# Reading a nanobody interface on a DUF1871 protein

The surface this nanobody covers is made of two helical stretches and their neighbouring loops, where acidic side chains lie among aromatic and aliphatic ones. It belongs to a DUF1871 domain-containing protein from Acinetobacter pragensis, and the sequence may represent one domain.

Target: MILKIYDPFYEASMNSEERSELFIQQIQNVLLHDWDPLNIRKNSSMQDEYDAYIVDVLDILEDENATAAEIAHCLQEIEHEFLGLKKPTDRAEKAAAKIWQHFENFIA

Starting nanobody: QVQLVESGGGLVQAGGSLRLSCAASGFTFIPKGVAWYRQAPGKEREWVAAIFTKSGFAKYADSVKGRFTISRDNAKNTVYLQMNSLKPEDTAVYYCYVPSSRRYWGQGTQVTVSA

This is the structural model for those sequences.
């Protein structure tokens, strides 16, 4: 559902599948390079460690009422509840804003 | 239907060891990771440790570093918490937790450490 775009407004050089693959890669990149709460991006054996959370982001974005704040809250819960990180940062909000910008470009 | 079942709790003397297990059913695999929490009587739940189940990368609370070891057996869909050099202040109900949009908590297993 989310990976389909209303076609009459779309005039890009990439087909729908190529656009969806790019968007997923953009999410992956933001999680690893901009969010990265464990600072693992330099560890070559852990480059896909956050990939399981791409699905959580996509699930949020399938809701017609989705917001960047919901993405940020999802990332903050992972930081706090799974990783035990208590110190407030703006890491999740910054990452969510970048994902949201990619999403807006994806659906334009 | 996903269930998390903790086991391995019990009564142990200070300085002793216990190994807790967190087994998942209803998944074919725990895809993201598992955290252990504990709650002593009259206290808030406290994060203890977490493991990424794919890589095995682990993180620990300062209060348990060097004494507790978290590990996993992906073939059994199970995560373990090896607790060594136990202290009376480790007395608590221990819970496993799987982070996701559907937050899964186990029922808890009691650990009691006597002086």
């Amino acid at each position: 559902m989310i990976l389909k775009i209303y076609d009459p407004f779309y005039e890009a050089s990439m087909n729908s599948e190529e656009r969806s693959e790019l968007f997923i890669q953009q999410i992956q990149n933001v999680l690893l390079h901009d969010w990265d709460p464990l600072n693992i991006r330099k560890n070559s054996s852990m480059q896909d460690e956050y990939d399981a959370y791409i699905v959580d982001v996509l699930d949020i974005l399938e809701d017609e009422n989705a917001t960047a704040a919901e993405i940020a809250h999802c990332l903050q819960e992972i930081e706090h509840e799974f990783l035990g990180l208590k110190k407030p940062t703006d890491r999740a909000e910054k990452a969510a804003a970048k994902i949201w910008q990619h999403f807006e470009n994806f659906i334009a | 239907q996903v269930q998390l079942v903790e086991s391995g709790g019990g009564l142990v003397q200070a300085g002793g060891s216990l190994r807790l297990s967190c087994a998942a059913s209803g998944f074919t695999f725990i895809p993201k990771g598992v955290a252990w929490y504990r709650q002593a009587p009259g206290k808030e739940r406290e994060w203890v440790a977490a493991i990424f189940t794919k890589s095995g990368f682990a993180k620990y609370a300062d209060s348990v570093k060097g004494r507790f070891t978290i590990s996993r057996d992906n073939a059994k869909n199970t995560v373990y918490l090896q607790m060594n050099s136990l202290k009376p202040e480790d007395t608590a109900v221990y819970y496993c937790y799987v982070p996701s949009s559907r937050r899964y908590w186990g029922q808890g297993t009691q650990v009691t450490v006597s002086a």

Numbering is sequential along each chain, with no antibody scheme applied. Every structure, and every judgment that binding rises, falls or holds, is computed rather than measured. Each mutant is made from and compared with the reference, the best design so far. All swaps are in the binder.

## I51L and Y97N

Binder I51 in CDR2 grazes target F82. Y97 in CDR3 hydrogen-bonds to target E81 and rests against E81 and F82. Is binding tighter, looser or the same with both swaps?

Prediction: Much looser.

The mutant has no reliable placement on the target. Losing the tyrosine ring may matter, but the two swaps cannot be separated here.

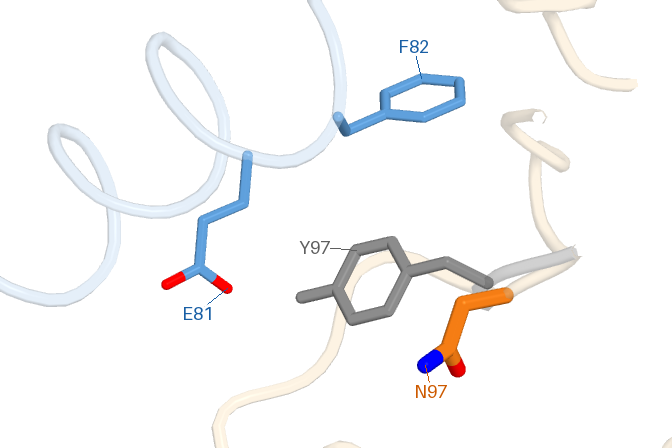
Y97N, laid onto the reference pose near target E81 and F82, with the old side chain gray, the new one orange and target residues blue. The close-ups each come from a single predicted structure, whose polar contacts are dashed; the discussion ignores those that don't recur across predictions.

## I51H and S101F

Binder I51 only brushes target F82, as S101 in CDR3 does target D56. What is the binding verdict on this pair?

Prediction: Unfavorable, with far weaker binding.

No dependable complex emerges. Either new ring might crowd its surroundings, though such light original contacts explain little.

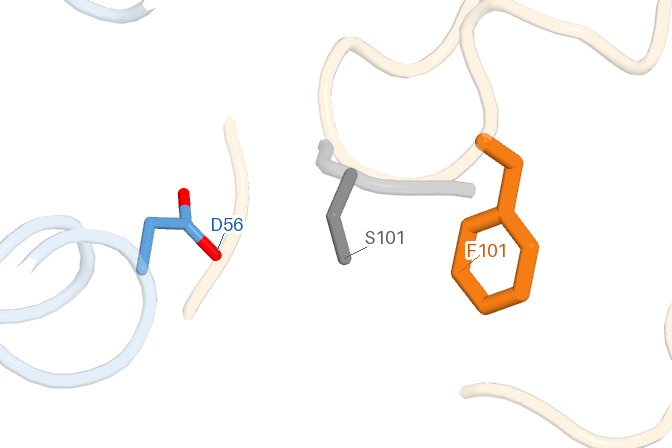
S101F, laid onto the reference pose beside target D56.

## Y97Q

This swap alone replaces the binder ring lying against target E81 and F82. Can I order it without worrying about losing binding?

Prediction: No, binding likely drops sharply.

The binding geometry becomes uncertain. Glutamine can still form hydrogen bonds, so the missing ingredient is probably tyrosine's nonpolar surface.

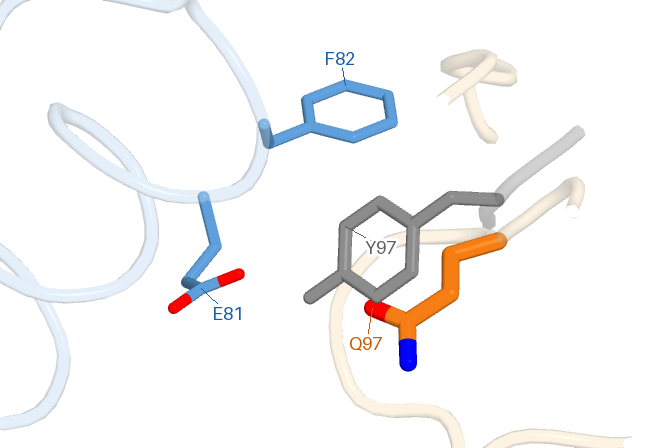
Y97Q with target E81 and F82.

## A50G

The methyl group of binder A50, in CDR2, sits against target F82. What does removing it do to binding strength?

Prediction: Binding strength decreases.

The mutant cannot be placed with confidence. Glycine probably leaves a gap beside the target's ring and makes the binder backbone more flexible.

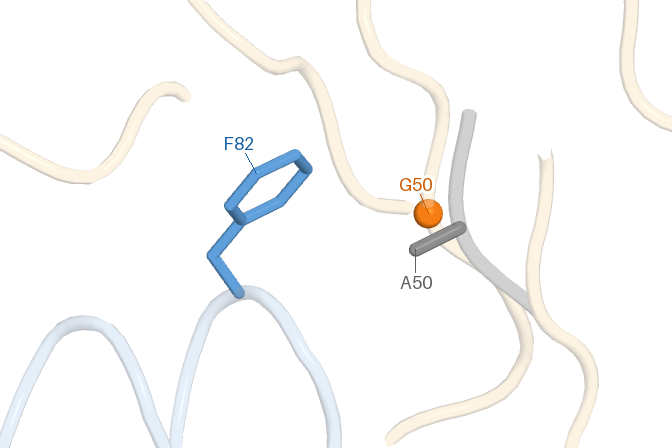
A50G beside target F82.

## G33V

Binder G33 in CDR1 lies just within reach of target F82. If the valine mutant were built, would it beat the reference?

Prediction: Probably not; it would fall far short.

No trustworthy pose results. A branched side chain may not fit so near F82, or the loop may need a backbone shape that glycine permits.

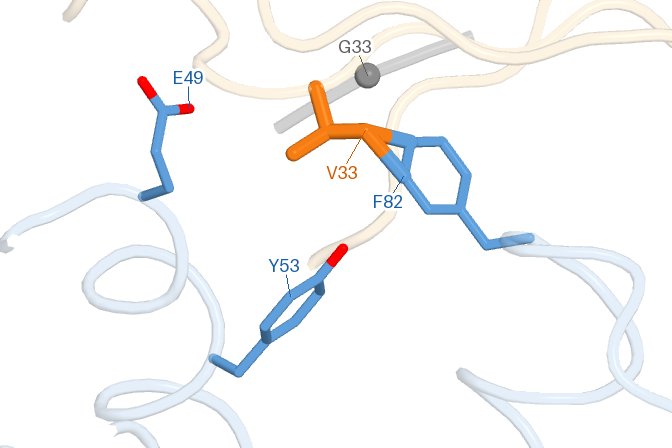
G33V among target E49, Y53 and F82.

## G33D and F57P

Binder G33 skims target F82, while F57 in CDR2 covers target L38 and M46. Do these swaps make binding tighter, looser or no different?

Prediction: Far looser.

The docking is unresolved. Aspartate brings charge near a hydrophobic ring, and proline removes aromatic contact while constraining the loop. Either could be responsible.

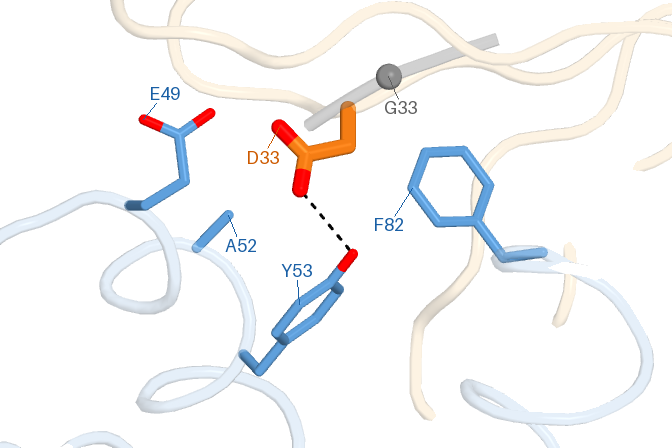
G33D with target E49, A52, Y53 and F82.

## P99D

Binder P99 in CDR3 leans on target F82. What is the binding verdict on aspartate here?

Prediction: Favorable, with stronger binding.

D99 only grazes target I78 and F82. Binder F52 gains contact with target Y53, while binder Y37 loses its packing against target E81 and Y97 its hydrogen bond to E81. These shifts do not clearly explain the gain; releasing proline's constraint may let the loops settle better. P99D is carried forward into the new reference.

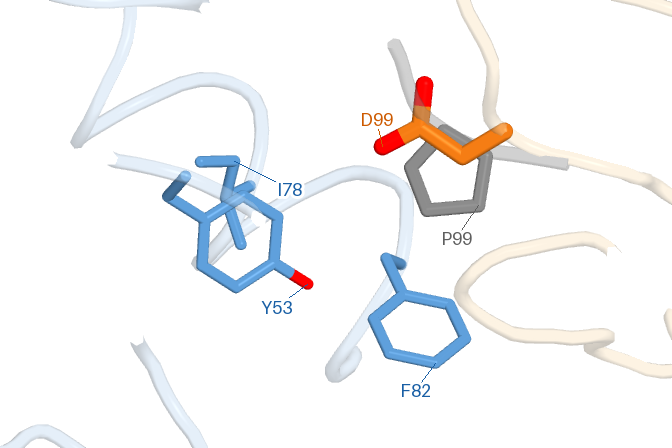
P99D with target Y53, I78 and F82.

## G33S and F52Y

Binder G33 is at the edge of target F82. F52 in CDR2 nestles among target L38, E49, Y53, F82 and L83. Could I order this mutant without risking binding?

Prediction: No, expect a large drop.

No convincing arrangement is found. Each swap adds a hydroxyl to largely nonpolar surroundings, where it may lack room or a partner. Their shares of the loss are unknown.

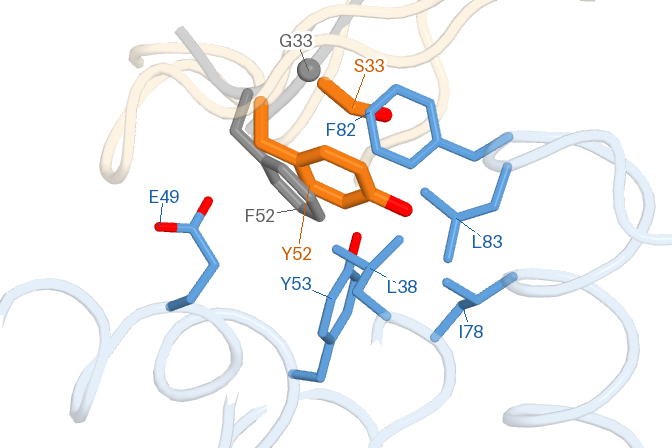
F52Y and G33S, laid onto the reference pose among target L38, E49, Y53, I78, F82 and L83.

## G33E and Y97W

Binder G33 lightly touches target F82, and Y97 now rests against target E81. How do these larger side chains affect binding strength?

Prediction: It decreases greatly.

The mutant's position is uncertain. Replacing G33 could suffice, as it does with valine, so this says little about tryptophan at 97.

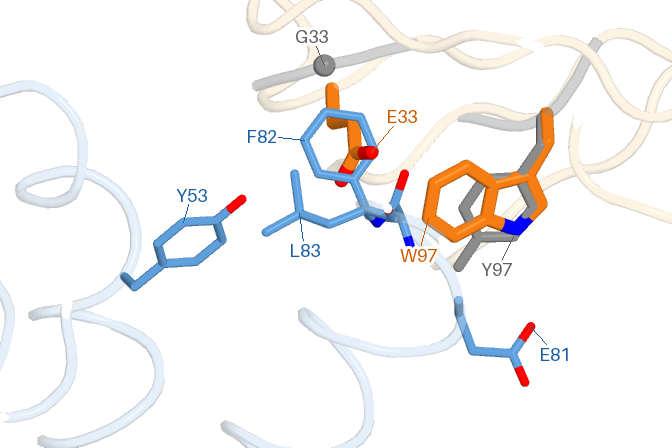
Y97W and G33E, laid onto the reference pose near target Y53, E81, F82 and L83.

## S55K and Y97K

Binder S55 in CDR2 hydrogen-bonds to target E49, and Y97 lies against target E81. Would a mutant with both lysines outbind the reference?

Prediction: Probably not; it would trail by a wide margin.

No credible complex forms in the model. Lysines near glutamates look attractive, but charge pairing needs suitable geometry and may not repay the loss of a short hydrogen bond or a ring.

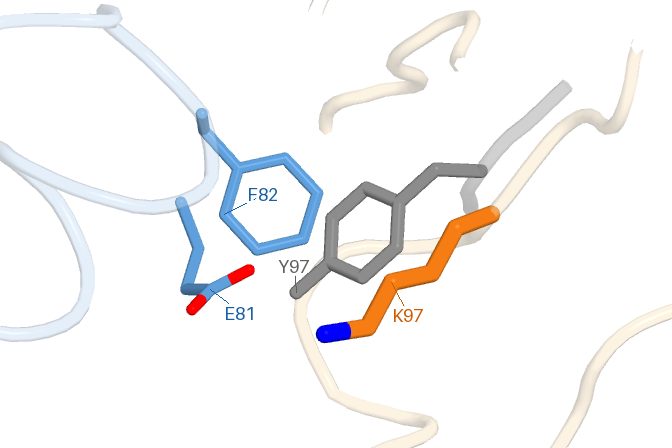
Y97K near target E81 and F82.

## G33W and A50G

Both binder positions border target F82, G33 faintly and A50 more closely. Tighter, looser or the same?

Prediction: Much looser.

The pose is undetermined. A50G is already unfavorable alone in the starting design, and tryptophan at 33 seems more likely to crowd F82 than to fill the vacated space.

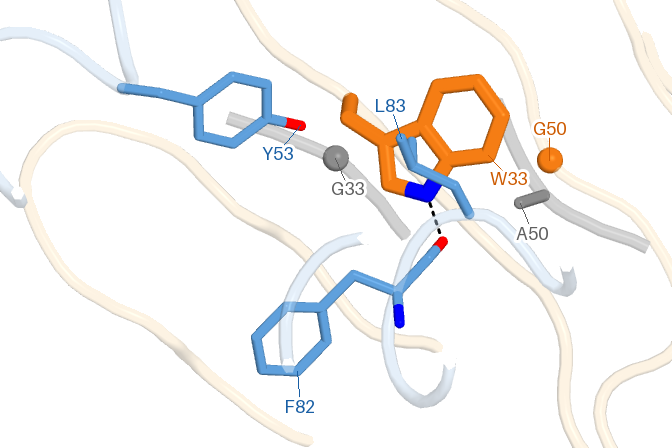
G33W and A50G with target Y53, F82 and L83.

## I51Y and F52Y

Binder I51 brushes target F82, and F52 contacts target L38, E49, Y53, F82 and L83. What is the verdict on adjacent tyrosines?

Prediction: Unfavorable, with much weaker binding.

No reliable interface emerges. Extra bulk at 51 might distort CDR2, or the hydroxyl at 52 might suit its hydrophobic neighbours poorly. Neither is tested alone.

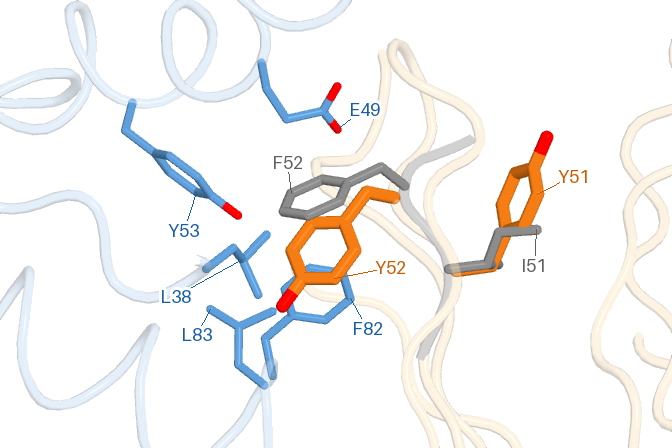
F52Y and I51Y, laid onto the reference pose among target L38, E49, Y53, F82 and L83.

## S55T

Binder S55 offers its hydroxyl to target E49. Can I order the threonine mutant without worrying about binding?

Prediction: No, binding likely drops.

T55 keeps the hydrogen bond and adds packing against E49, so the contacts do not explain the loss. Its branched side chain may suit the CDR2 turn less well.

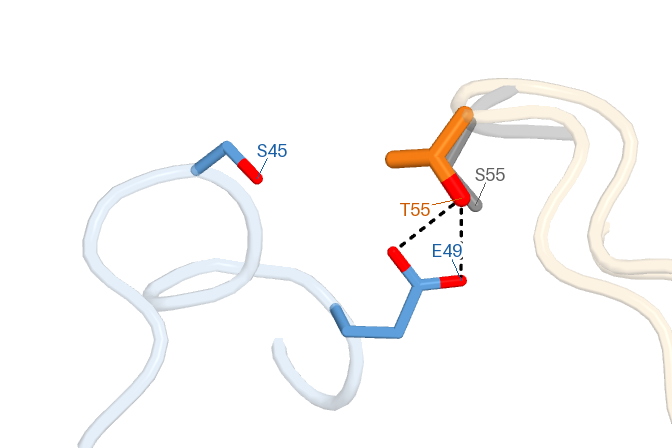
S55T beside target S45 and E49.

## A35G

Binder A35 in CDR1 presses its methyl group against target F82. What is the impact of glycine on binding strength?

Prediction: Binding strength decreases steeply.

The mutant has no well-defined pose. As at position 50, one methyl probably helps form a snug seat for F82, and it may also steady the binder's strand.

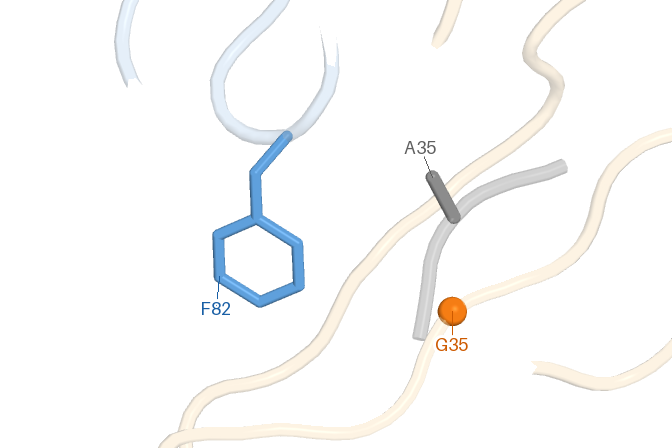
A35G beside target F82.

## K32R and Y97L

Binder K32 in CDR1 lies along target A52 and Y53 and forms a salt bridge with D56. Y97 rests against target E81. Would this mutant beat the reference?

Prediction: Most likely, yes.

R32 keeps lysine's contacts and adds a hydrogen bond to the backbone of target A52. L97 still meets E81, and binder R103 gains packing and a salt bridge with that glutamate. Arginine's broad charged end may reach more partners, while leucine may preserve nonpolar contact and make room for R103. Neither swap can be credited alone, and both join P99D in the reference.

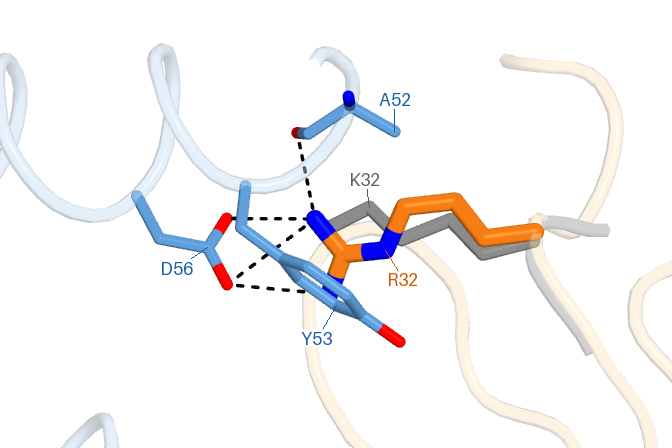
K32R with target A52, Y53 and D56.

## R103I

Binder R103 in CDR3 lies against target E77 and E81 and forms salt bridges with both. Is binding tighter, looser or unchanged with isoleucine?

Prediction: Looser.

I103 still touches both glutamates, but the salt bridges are gone. Packing alone apparently cannot replace positive charge on this acidic patch.

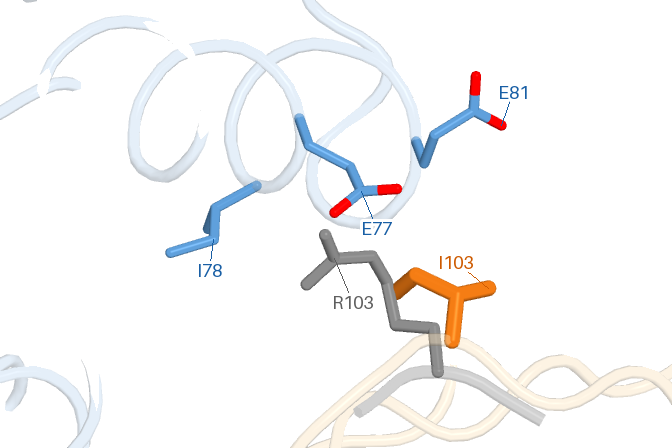
R103I with target E77, I78 and E81.

## A35V and R103Y

Binder A35 supports target F82, and R103 pairs with target E77 and E81. What is the binding verdict on these swaps together?

Prediction: Unfavorable, with weaker binding.

V35 still meets F82, while Y103 only rests against E77. Binder Y37 gains a hydrogen bond to target E81, and W47 gains packing with F82. Binder R32 and L97 lose contact with target Y53 and E81 respectively, and D99 loses a hydrogen bond that it makes to Y53 in the reference. The missing salt bridges are a likely cause, as with R103I, although valine's bulk may contribute.

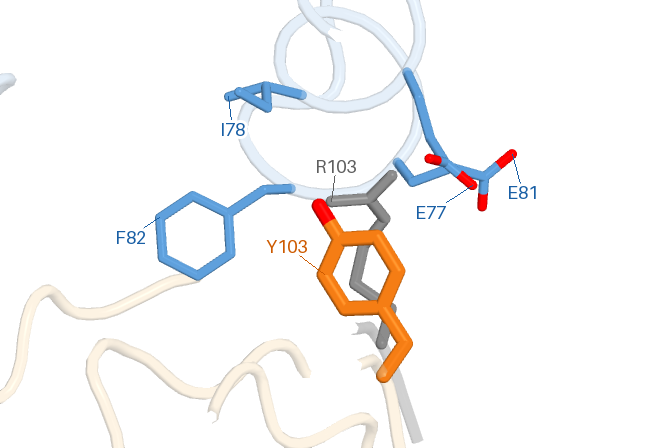
R103Y with target E77, I78, E81 and F82.

## What this target wants from a binder

The best design carries K32R, Y97L and P99D. It is predicted to bind far better than the starting nanobody, with a confidently modelled interface.

Final nanobody: QVQLVESGGGLVQAGGSLRLSCAASGFTFIPRGVAWYRQAPGKEREWVAAIFTKSGFAKYADSVKGRFTISRDNAKNTVYLQMNSLKPEDTAVYYCLVDSSRRYWGQGTQVTVSA

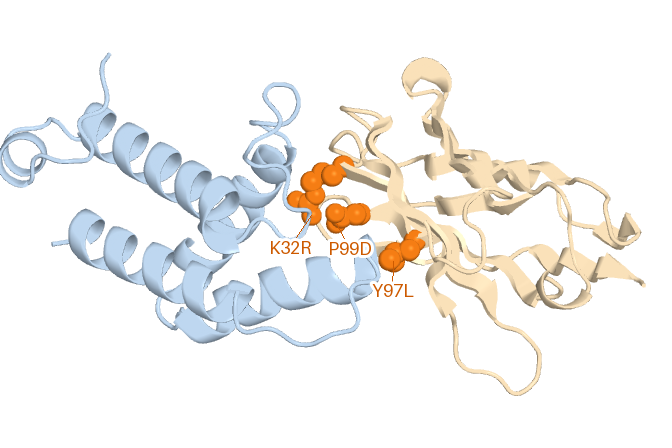
The whole final complex, with the target pale blue, the binder pale orange and side chains that differ from the start as orange spheres.

The predictions favor a close fit around target F82: alanine at binder 35 and 50, glycine at 33, and F52 spanning the adjoining patch of L38, Y53 and L83. Binder F57 extends the hydrophobic cover over target L38 and M46. Framework residues Y37 and W47, with K59 of CDR2, hydrogen-bond to the target backbone at E81, F82 and L83 respectively; these three are never varied.

Around that centre, the models favor well-placed positive charge: binder R32 at target D56, R103 at E77 and E81, and the untested K54 at D48. Serine is preferred at binder 55, facing target E49. Position 97 seems to need nonpolar surface against E81, with leucine favored in company with R32. Aspartate is preferred to proline at 99, and in the final model it hydrogen-bonds to target Y53 and rests against F82.

The predictions argue against adding a side chain at binder 33, trimming either alanine to glycine, putting an amide at 97, branching at 55 or removing the charge at 103. Swaps at 51, 52, 57 and 101 fare poorly too, but each is seen only alongside another change, so the case against them is less certain.